Biochemist: The target is Cysteine-rich DPF motif domain-containing protein 1, from the unclassified Closterium peracerosum-strigosum-littorale complex.
Its sequence, possibly a single domain, is: MDSGVDKVVPEKASRGTIFTCNLCKLEARFDYLGRRPPFAPHIAFLEDGYICRDPFGSSSSSQRPLFLGSACSLCHATVCCSLSCSFFFAKRFCLPCARQNVAAFCPEAQAELLKALGAKP
The starting nanobody, numbered sequentially along its chain, is: EVQLVESGGGLVQPGGSLRLSCAASGRTSSLLALGWFRQAPGKGRELVASIFVLGGSTYYPDSVEGRFTISRDNAKRMVYLQMNSLRAEDTAVYYCAATDFGTSPPSPIYWGQGTQVTVSS

Computed backbone of the complex, before any changes:
Amino acid sequence: MDSGVDKVVPEKASRGTIFTCNLCKLEARFDYLGRRPPFAPHIAFLEDGYICRDPFGSSSSSQRPLFLGSACSLCHATVCCSLSCSFFFAKRFCLPCARQNVAAFCPEAQAELLKALGAKP
Amino acid sequence: EVQLVESGGGLVQPGGSLRLSCAASGRTSSLLALGWFRQAPGKGRELVASIFVLGGSTYYPDSVEGRFTISRDNAKRMVYLQMNSLRAEDTAVYYCAATDFGTSPPSPIYWGQGTQVTVSS
Repeated sequence: MDSGVDKVVPEKASRGTIFTCNLCKLEARFDYLGRRPPFAPHIAFLEDGYICRDPFGSSSSSQRPLFLGSACSLCHATVCCSLSCSFFFAKRFCLPCARQNVAAFCPEAQAELLKALGAKP
Repeated sequence: EVQLVESGGGLVQPGGSLRLSCAASGRTSSLLALGWFRQAPGKGRELVASIFVLGGSTYYPDSVEGRFTISRDNAKRMVYLQMNSLRAEDTAVYYCAATDFGTSPPSPIYWGQGTQVTVSS
């Protein structure tokens, strides 16, 4: 099936184009869902995700894509890319899933995850 | 409603440095991006630095790249612009700016009152 993942969000966005982080509850409009936004053809992200245009750009210069977040690879909950909500190493994991599964990560990823978690007592 | 208050402007010699500060207050929890614009006499406002709240990525136009650095202190709700190697053409009123996502387009840009920077020998 041809998904709408790469489809550009219509200019008159509705509530159906709202990104919500399941952890911090941030709500934001997004312009594209996928990893190759058509408004920034030289950019490909490492994962499919919710992307918006640079809010300070004009229509002629709004080329810089900003990545909001994506789905957790384990529980599929949508989470933002803030370090307090998700962890990315090859794939994105919400922090609860990452905590519950520390031992399943390779040693390099474990070290990065424990460093991120240890920064907050 | 978001309020922005700039400080740190003043008179500086060519080649000198100056650090601008911007205090954000009000409903700051949904801010998407923060930035600095400047307006020289007889010219339009131009973006000189921006920072994306999620992930912290920054942008600078060629005219200030390598000389200006934007940064944030999330705990203090402060945004800074470090300006080095100042030139006469950097003389302008500098404005702090913010935008939120909002769930209803278009999202407004909130502006500070401006702070004057004058580079003169």

Structural biologist: Every structure and outcome here is computed, and none is measured.

Biochemist: What happens in the first trial, with Gly35Lys and Phe52Leu in the binder?

Structural biologist: Predicted affinity is far lower, so the start remains the running best. Originally, Gly35 grazes target Phe56, and Phe52 rests against target Leu66. The variant has no reliable pose, so its contacts are unknown. A long, charged lysine might crowd Phe56, but losing the ring at 52 could also matter.

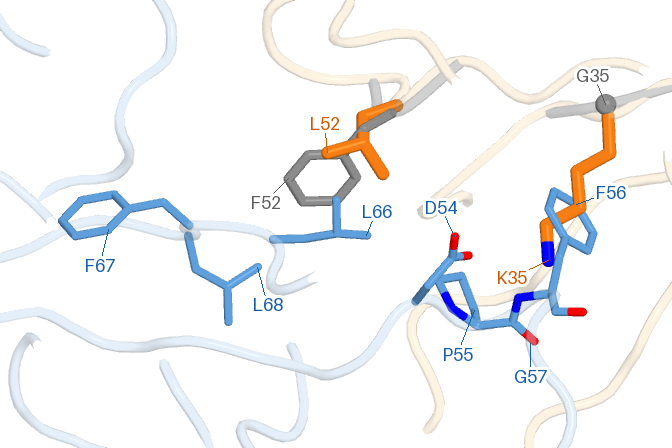
Gly35Lys and Phe52Leu are laid onto the earlier pose near target Phe56 and Leu66, with old side chains gray, new ones orange and target residues blue. Each close-up shows one of several predicted models, with close polar atoms joined by dashes; the text follows the consensus of the predictions, so the two can differ.

Biochemist: What about Phe52Ser with Phe101Val?

Structural biologist: That pair scores below the start and is dropped. Serine hardly reaches target Leu66. In CDR3, Val101 keeps target Ala28 but trades Leu68 for Leu26. Both substitutions remove a large hydrophobic ring, which probably leaves this nonpolar surface less well covered.

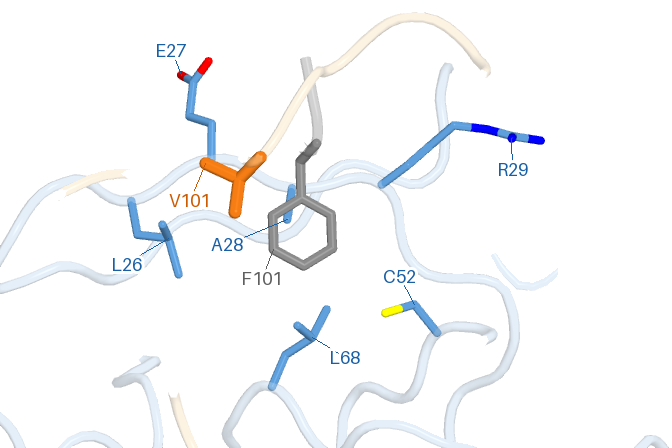
Phe101Val is shown with target Leu26, Ala28 and Leu68.

Biochemist: How do Leu34Tyr and Thr99Ala fare?

Structural biologist: Computed binding goes up, making this the running best. Position 34 only brushes target Phe56 either way, and Ala99 lies against target Pro55 and Phe56, as threonine does. Elsewhere, binder Leu47 reaches Phe56, Ser50 hydrogen-bonds to target Arg64, and Leu32 exchanges Pro55 for target Leu26. A smaller, nonpolar residue at 99 may let the surfaces settle together, though the pair shares the credit.

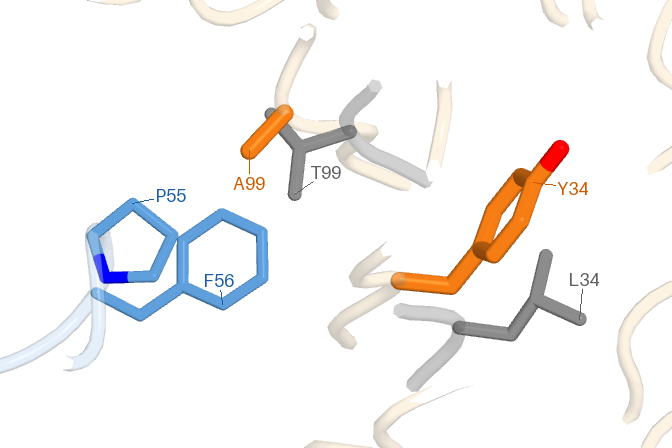
Leu34Tyr and Thr99Ala appear with target Pro55 and Phe56.

Biochemist: And Gly55Ser, in CDR2?

Structural biologist: It is predicted to be beneficial and joins the running best. Glycine has no consistent target contact, while serine just touches target Cys81. That hardly explains the gain. Serine might restrict the loop's flexibility, but that is conjecture.

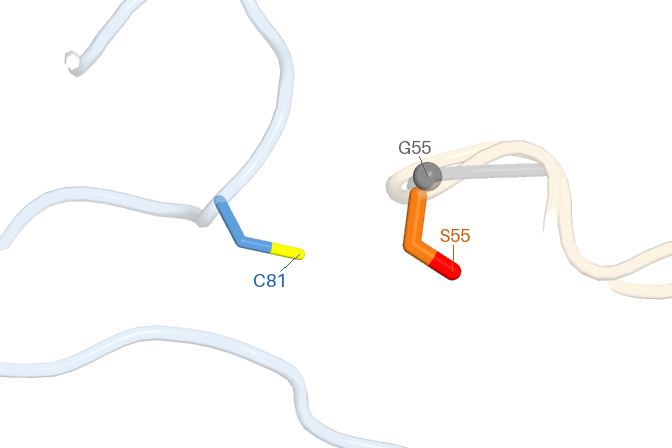
Gly55Ser is drawn beside target Cys81.

Biochemist: What comes of Ala99Met with Gly102Trp?

Structural biologist: The calculation strongly disfavors them, and neither is kept. Met99 meets the same target residues as alanine, Pro55 and Phe56. Gly102 skims target Ile18, Glu27 and Arg29, whereas tryptophan leans on Glu27. Both add considerable bulk, and either could strain the fit of CDR3.

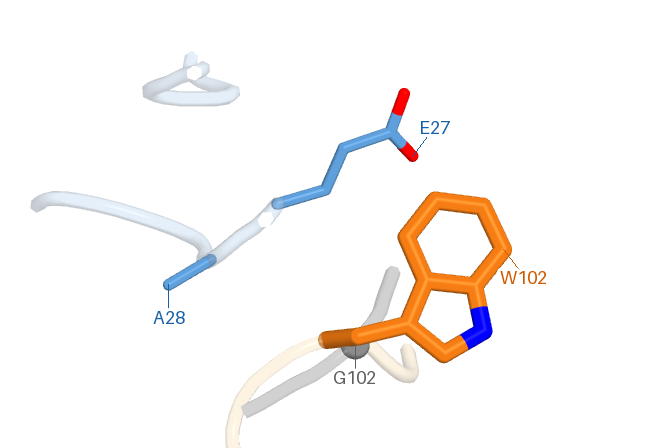
Gly102Trp is shown near target Glu27 and Ala28.

Biochemist: How about Phe52Ile and Phe101Trp?

Structural biologist: This variant scores far below the running best, which stays. Phe52 covers target Leu66 and Phe67, but isoleucine retains only Leu66. Phe101 by now sits against target Ala28, Cys52, Pro55 and Leu66, with a backbone hydrogen bond to target Arg29. Tryptophan lies against Leu26, Ala28 and Leu68 instead, and the backbone bond passes to binder Gly102. The larger ring may not fit phenylalanine's site, though Ile52 could contribute to the loss.

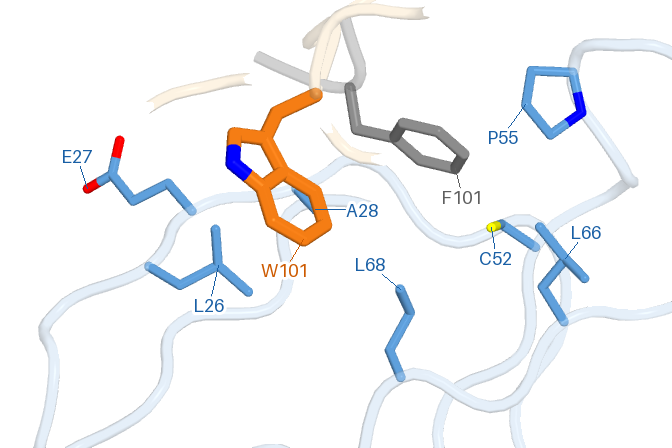
Phe101Trp appears among target Leu26, Ala28, Cys52, Pro55, Leu66 and Leu68.

Biochemist: What does Ala99Leu do alone?

Structural biologist: Computed binding goes down sharply, so alanine stays. Leucine has the same partners, target Pro55 and Phe56. Since both side chains are nonpolar, I infer that space is limiting. That also fits the results with methionine and threonine here.

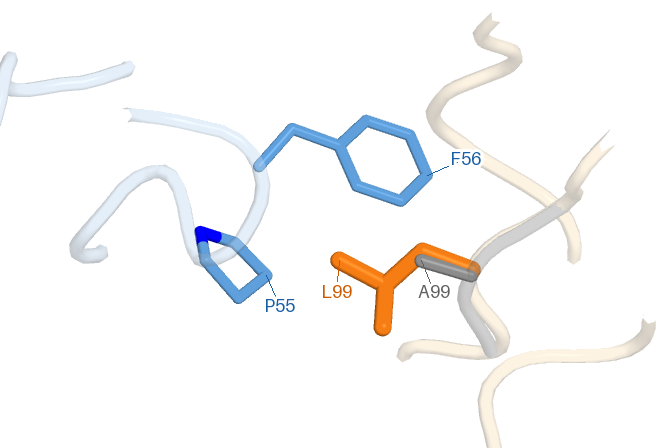
Ala99Leu is shown by target Pro55 and Phe56, with the old binder laid onto the new pose.

Biochemist: What of Ala33Val with Tyr34Leu, which restores the starting residue at 34?

Structural biologist: Predicted affinity is higher, and this becomes the running best. Val33 contacts target Phe56 as alanine does, with more hydrophobic surface to offer, while position 34 remains marginal. Binder Phe52 gives up target Phe67 and gains Asp54, Arg64 and Pro65, and binder Ser50 stops packing against Phe56. Valine may fill space beside that ring, but the reversion could help too.

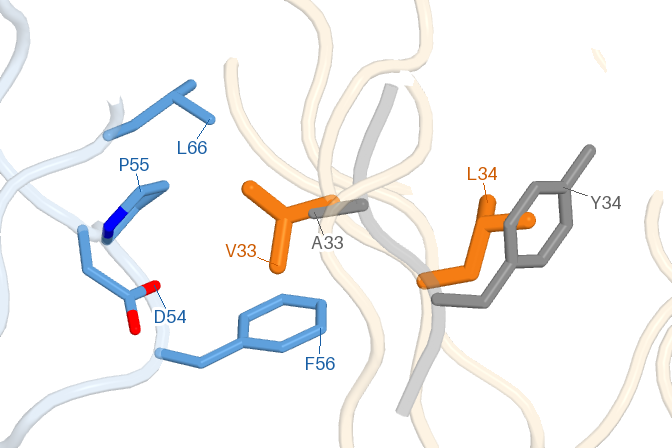
Ala33Val and Tyr34Leu are drawn with target Asp54, Pro55, Phe56 and Leu66.

Biochemist: How does the binder respond to Leu54Phe and Gly102Arg?

Structural biologist: They are predicted to be deleterious and are discarded. Phe54 keeps leucine's target partners, Leu26, Leu68 and Cys80, and adds Cys81 and Ser82. Arg102, like glycine, only grazes target Glu27 and Arg29, forming no salt bridge. Binder Thr103 gains target Glu27 and Ala28, while Phe52 slips from target Asp54, Arg64 and Pro65 back to Phe67. Wider contact need not mean a better fit.

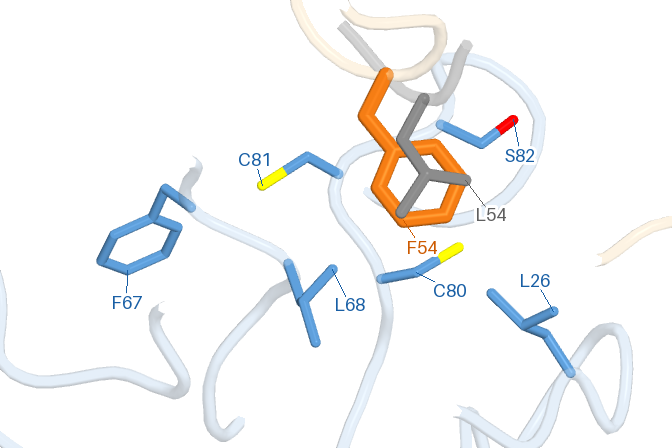
Leu54Phe is shown against target Leu26, Leu68, Cys80, Cys81 and Ser82.

Biochemist: And Leu32Ile together with Pro108Lys?

Structural biologist: The calculation disfavors them, leaving the running best unchanged. Isoleucine touches target Leu26 just as leucine does, and neither residue at 108 has a lasting target contact. Binder Phe52 makes the same shift, also reaching target Leu68. The direct contacts explain little, though altered branching or the loss of a rigid proline might reshape the loops.

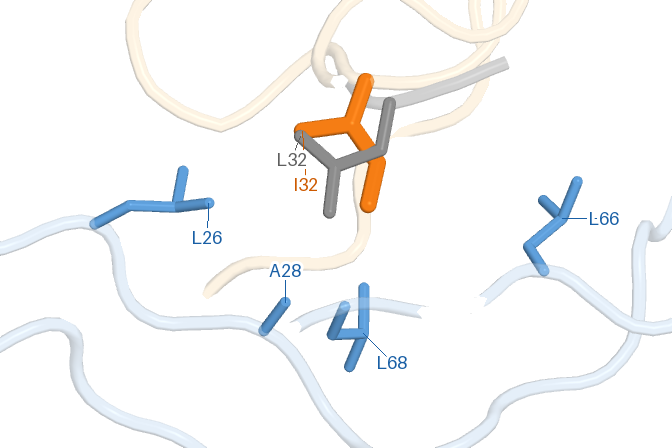
Leu32Ile appears near target Leu26, Ala28, Leu66 and Leu68.

Biochemist: What is the result for Ser50Asp and Phe52Tyr?

Structural biologist: The pair is predicted to be neutral and is not carried forward. Ser50's hydrogen bond to target Arg64 becomes a salt bridge, and Asp50 also contacts target Phe56, but its negative charge lies near target Asp54. Tyr52 keeps Arg64 and Leu66 and hydrogen-bonds to Arg64's backbone, while losing Asp54 and Pro65. Attraction and repulsion may roughly cancel.

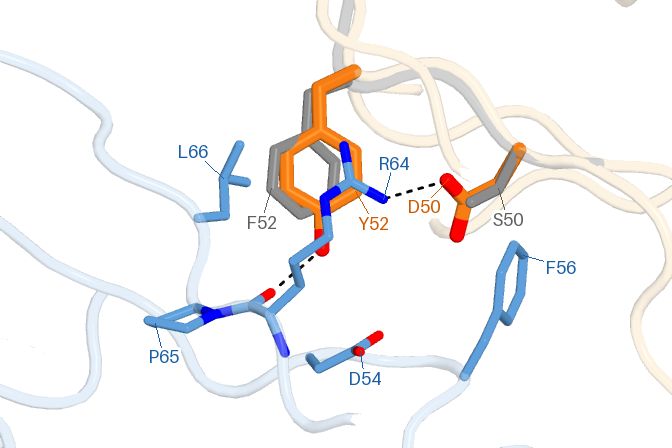
Ser50Asp and Phe52Tyr are shown with target Asp54, Phe56, Arg64 and Leu66.

Biochemist: Where do Leu32Arg and Ile109Leu leave us?

Structural biologist: Computed binding goes down, so the running best stands. Arg32 preserves the contact with target Leu26 and adds a hydrogen bond to the backbone of target Glu27. Leu109 meets target Phe56, as isoleucine does, and binder Phe52 again moves toward target Phe67. The new bond may not repay placing a charge against a hydrophobic patch, or Leu109 may fit less snugly.

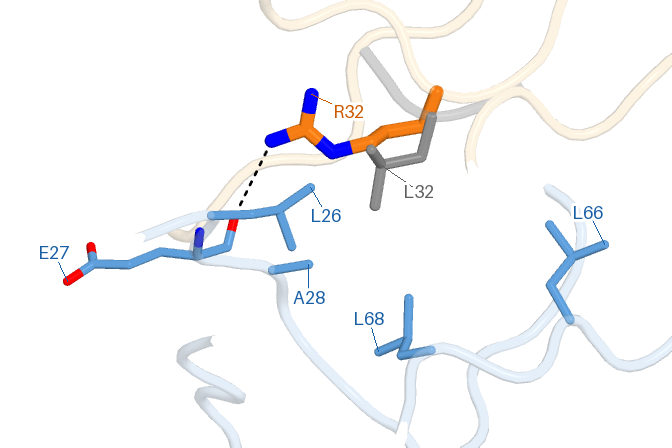
Leu32Arg is drawn beside target Leu26 and Glu27.

Biochemist: What happens with Ser30Phe and Phe101Met?

Structural biologist: Predicted affinity is lower, and both are set aside. Despite its size, Phe30 only skims target Leu26 and Glu27, like serine. Met101 retains target Cys52, Pro55 and the backbone bond to Arg29, but loses Leu66. The shift in binder Phe52 recurs. A flexible chain may fill the site at 101 less well than a flat ring.

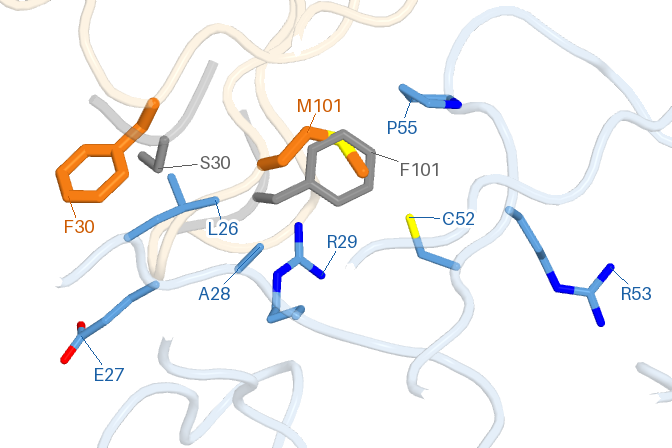
Ser30Phe and Phe101Met appear with target Leu26, Glu27, Arg29, Cys52 and Pro55.

Biochemist: How about Ser30Leu with Ala98Thr?

Structural biologist: This scores below the running best and is not kept. Leu30 brushes target Glu27 and loses serine's faint touch on Leu26, while position 98 stays at the fringe of target Phe56. Binder Phe52 shifts once more, but it does so with such varied substitutions that I hesitate to call it the cause. The contacts offer no clear explanation.

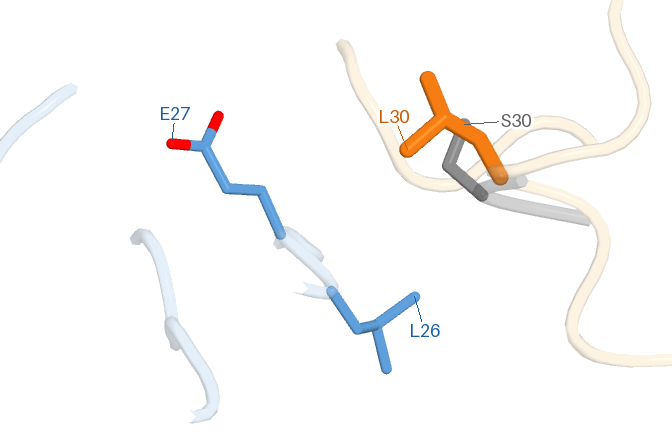
Ser30Leu is shown near target Leu26 and Glu27.

Biochemist: What do Leu54Thr and Phe101Leu do?

Structural biologist: Together they are predicted to be deleterious, so neither is adopted. Thr54 keeps target Cys80 and gains Cys81 and Ser82, but leaves Leu26 and Leu68. Leu101 holds target Pro55 and the backbone bond to Arg29, yet loses Cys52 and Leu66. Binder Phe52 moves toward target Phe67 and Leu68. Both substitutions give up hydrophobic contact, a plausible source of the loss.

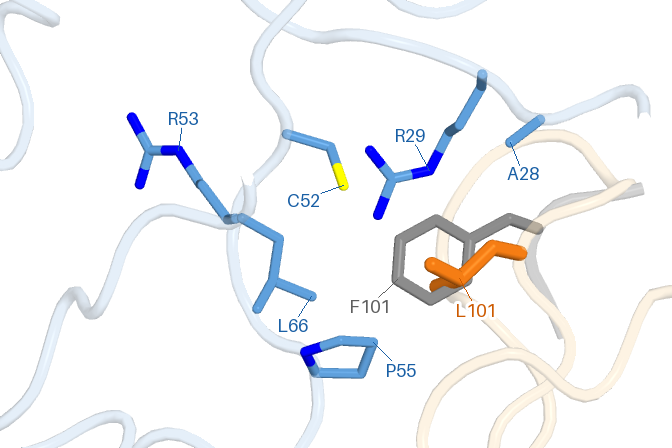
Phe101Leu is drawn with target Arg29, Cys52, Pro55 and Leu66.

Biochemist: And Ser29Gly, in CDR1?

Structural biologist: Computed binding is essentially unchanged, and serine stays. Either residue makes only glancing contact with target Leu26. Binder Asp100 loses a backbone hydrogen bond to target Arg29, apparently at little cost.

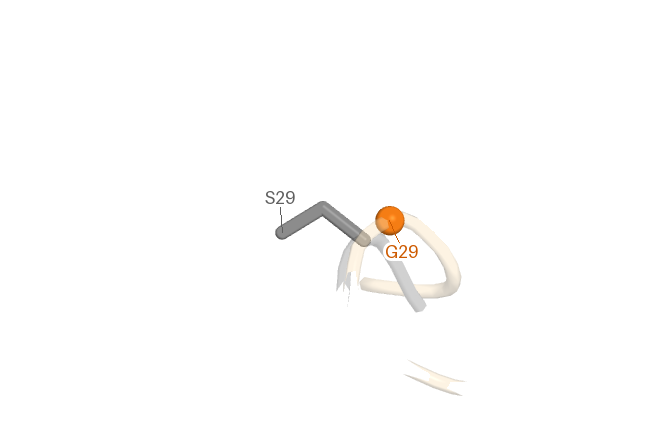
Ser29Gly is shown with no target residue close enough to be drawn.

Biochemist: Which design is best overall?

Structural biologist: The one from the eighth trial, carrying Ala33Val, Gly55Ser and Thr99Ala. Its predicted affinity is far higher than the start's, and its interface is modelled with confidence.
Its sequence is: EVQLVESGGGLVQPGGSLRLSCAASGRTSSLLVLGWFRQAPGKGRELVASIFVLSGSTYYPDSVEGRFTISRDNAKRMVYLQMNSLRAEDTAVYYCAAADFGTSPPSPIYWGQGTQVTVSS

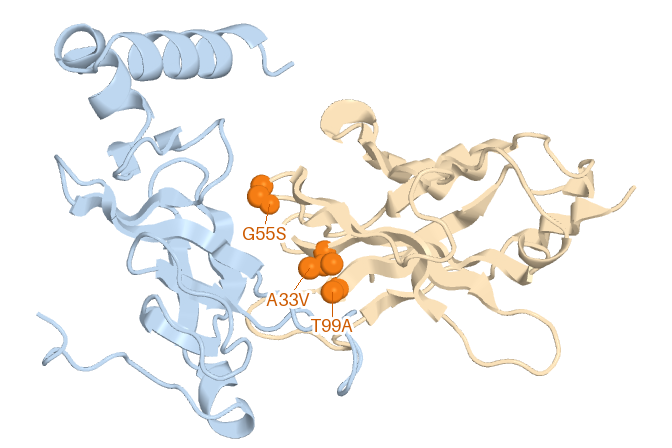
The whole final complex shows the target in pale blue, the binder in pale orange and side chains differing from the start as orange spheres.

Biochemist: So what does this target want from a binder?

Structural biologist: The predictions favor a close hydrophobic fit around target Phe56, supplied by binder Val33, Phe37, Leu47, Ala97, Ala99 and Ile109. Position 99 is best kept small, as leucine alone causes a large predicted loss.

They also favor an aromatic ring at binder 52, against target Leu66, and phenylalanine at 101, against target Cys52, Pro55 and Leu66. Binder Leu32 and Leu54 cover target Leu26, with Leu54 extending to Leu68 and Cys80. On the polar side, binder Ser50 and Ser57 hydrogen-bond to target Arg64, Tyr59 rests against it, and CDR3's backbone bonds to target Arg29. Serine is preferred to glycine at binder 55.

The calculation disfavors variants with bulk at binder 30, 99 or 102, lysine at 35, arginine at 32, nonaromatic residues at 52, or the tested replacements for Leu54 and Phe101. Apart from position 99, those warnings rest on paired substitutions, so individual blame remains uncertain.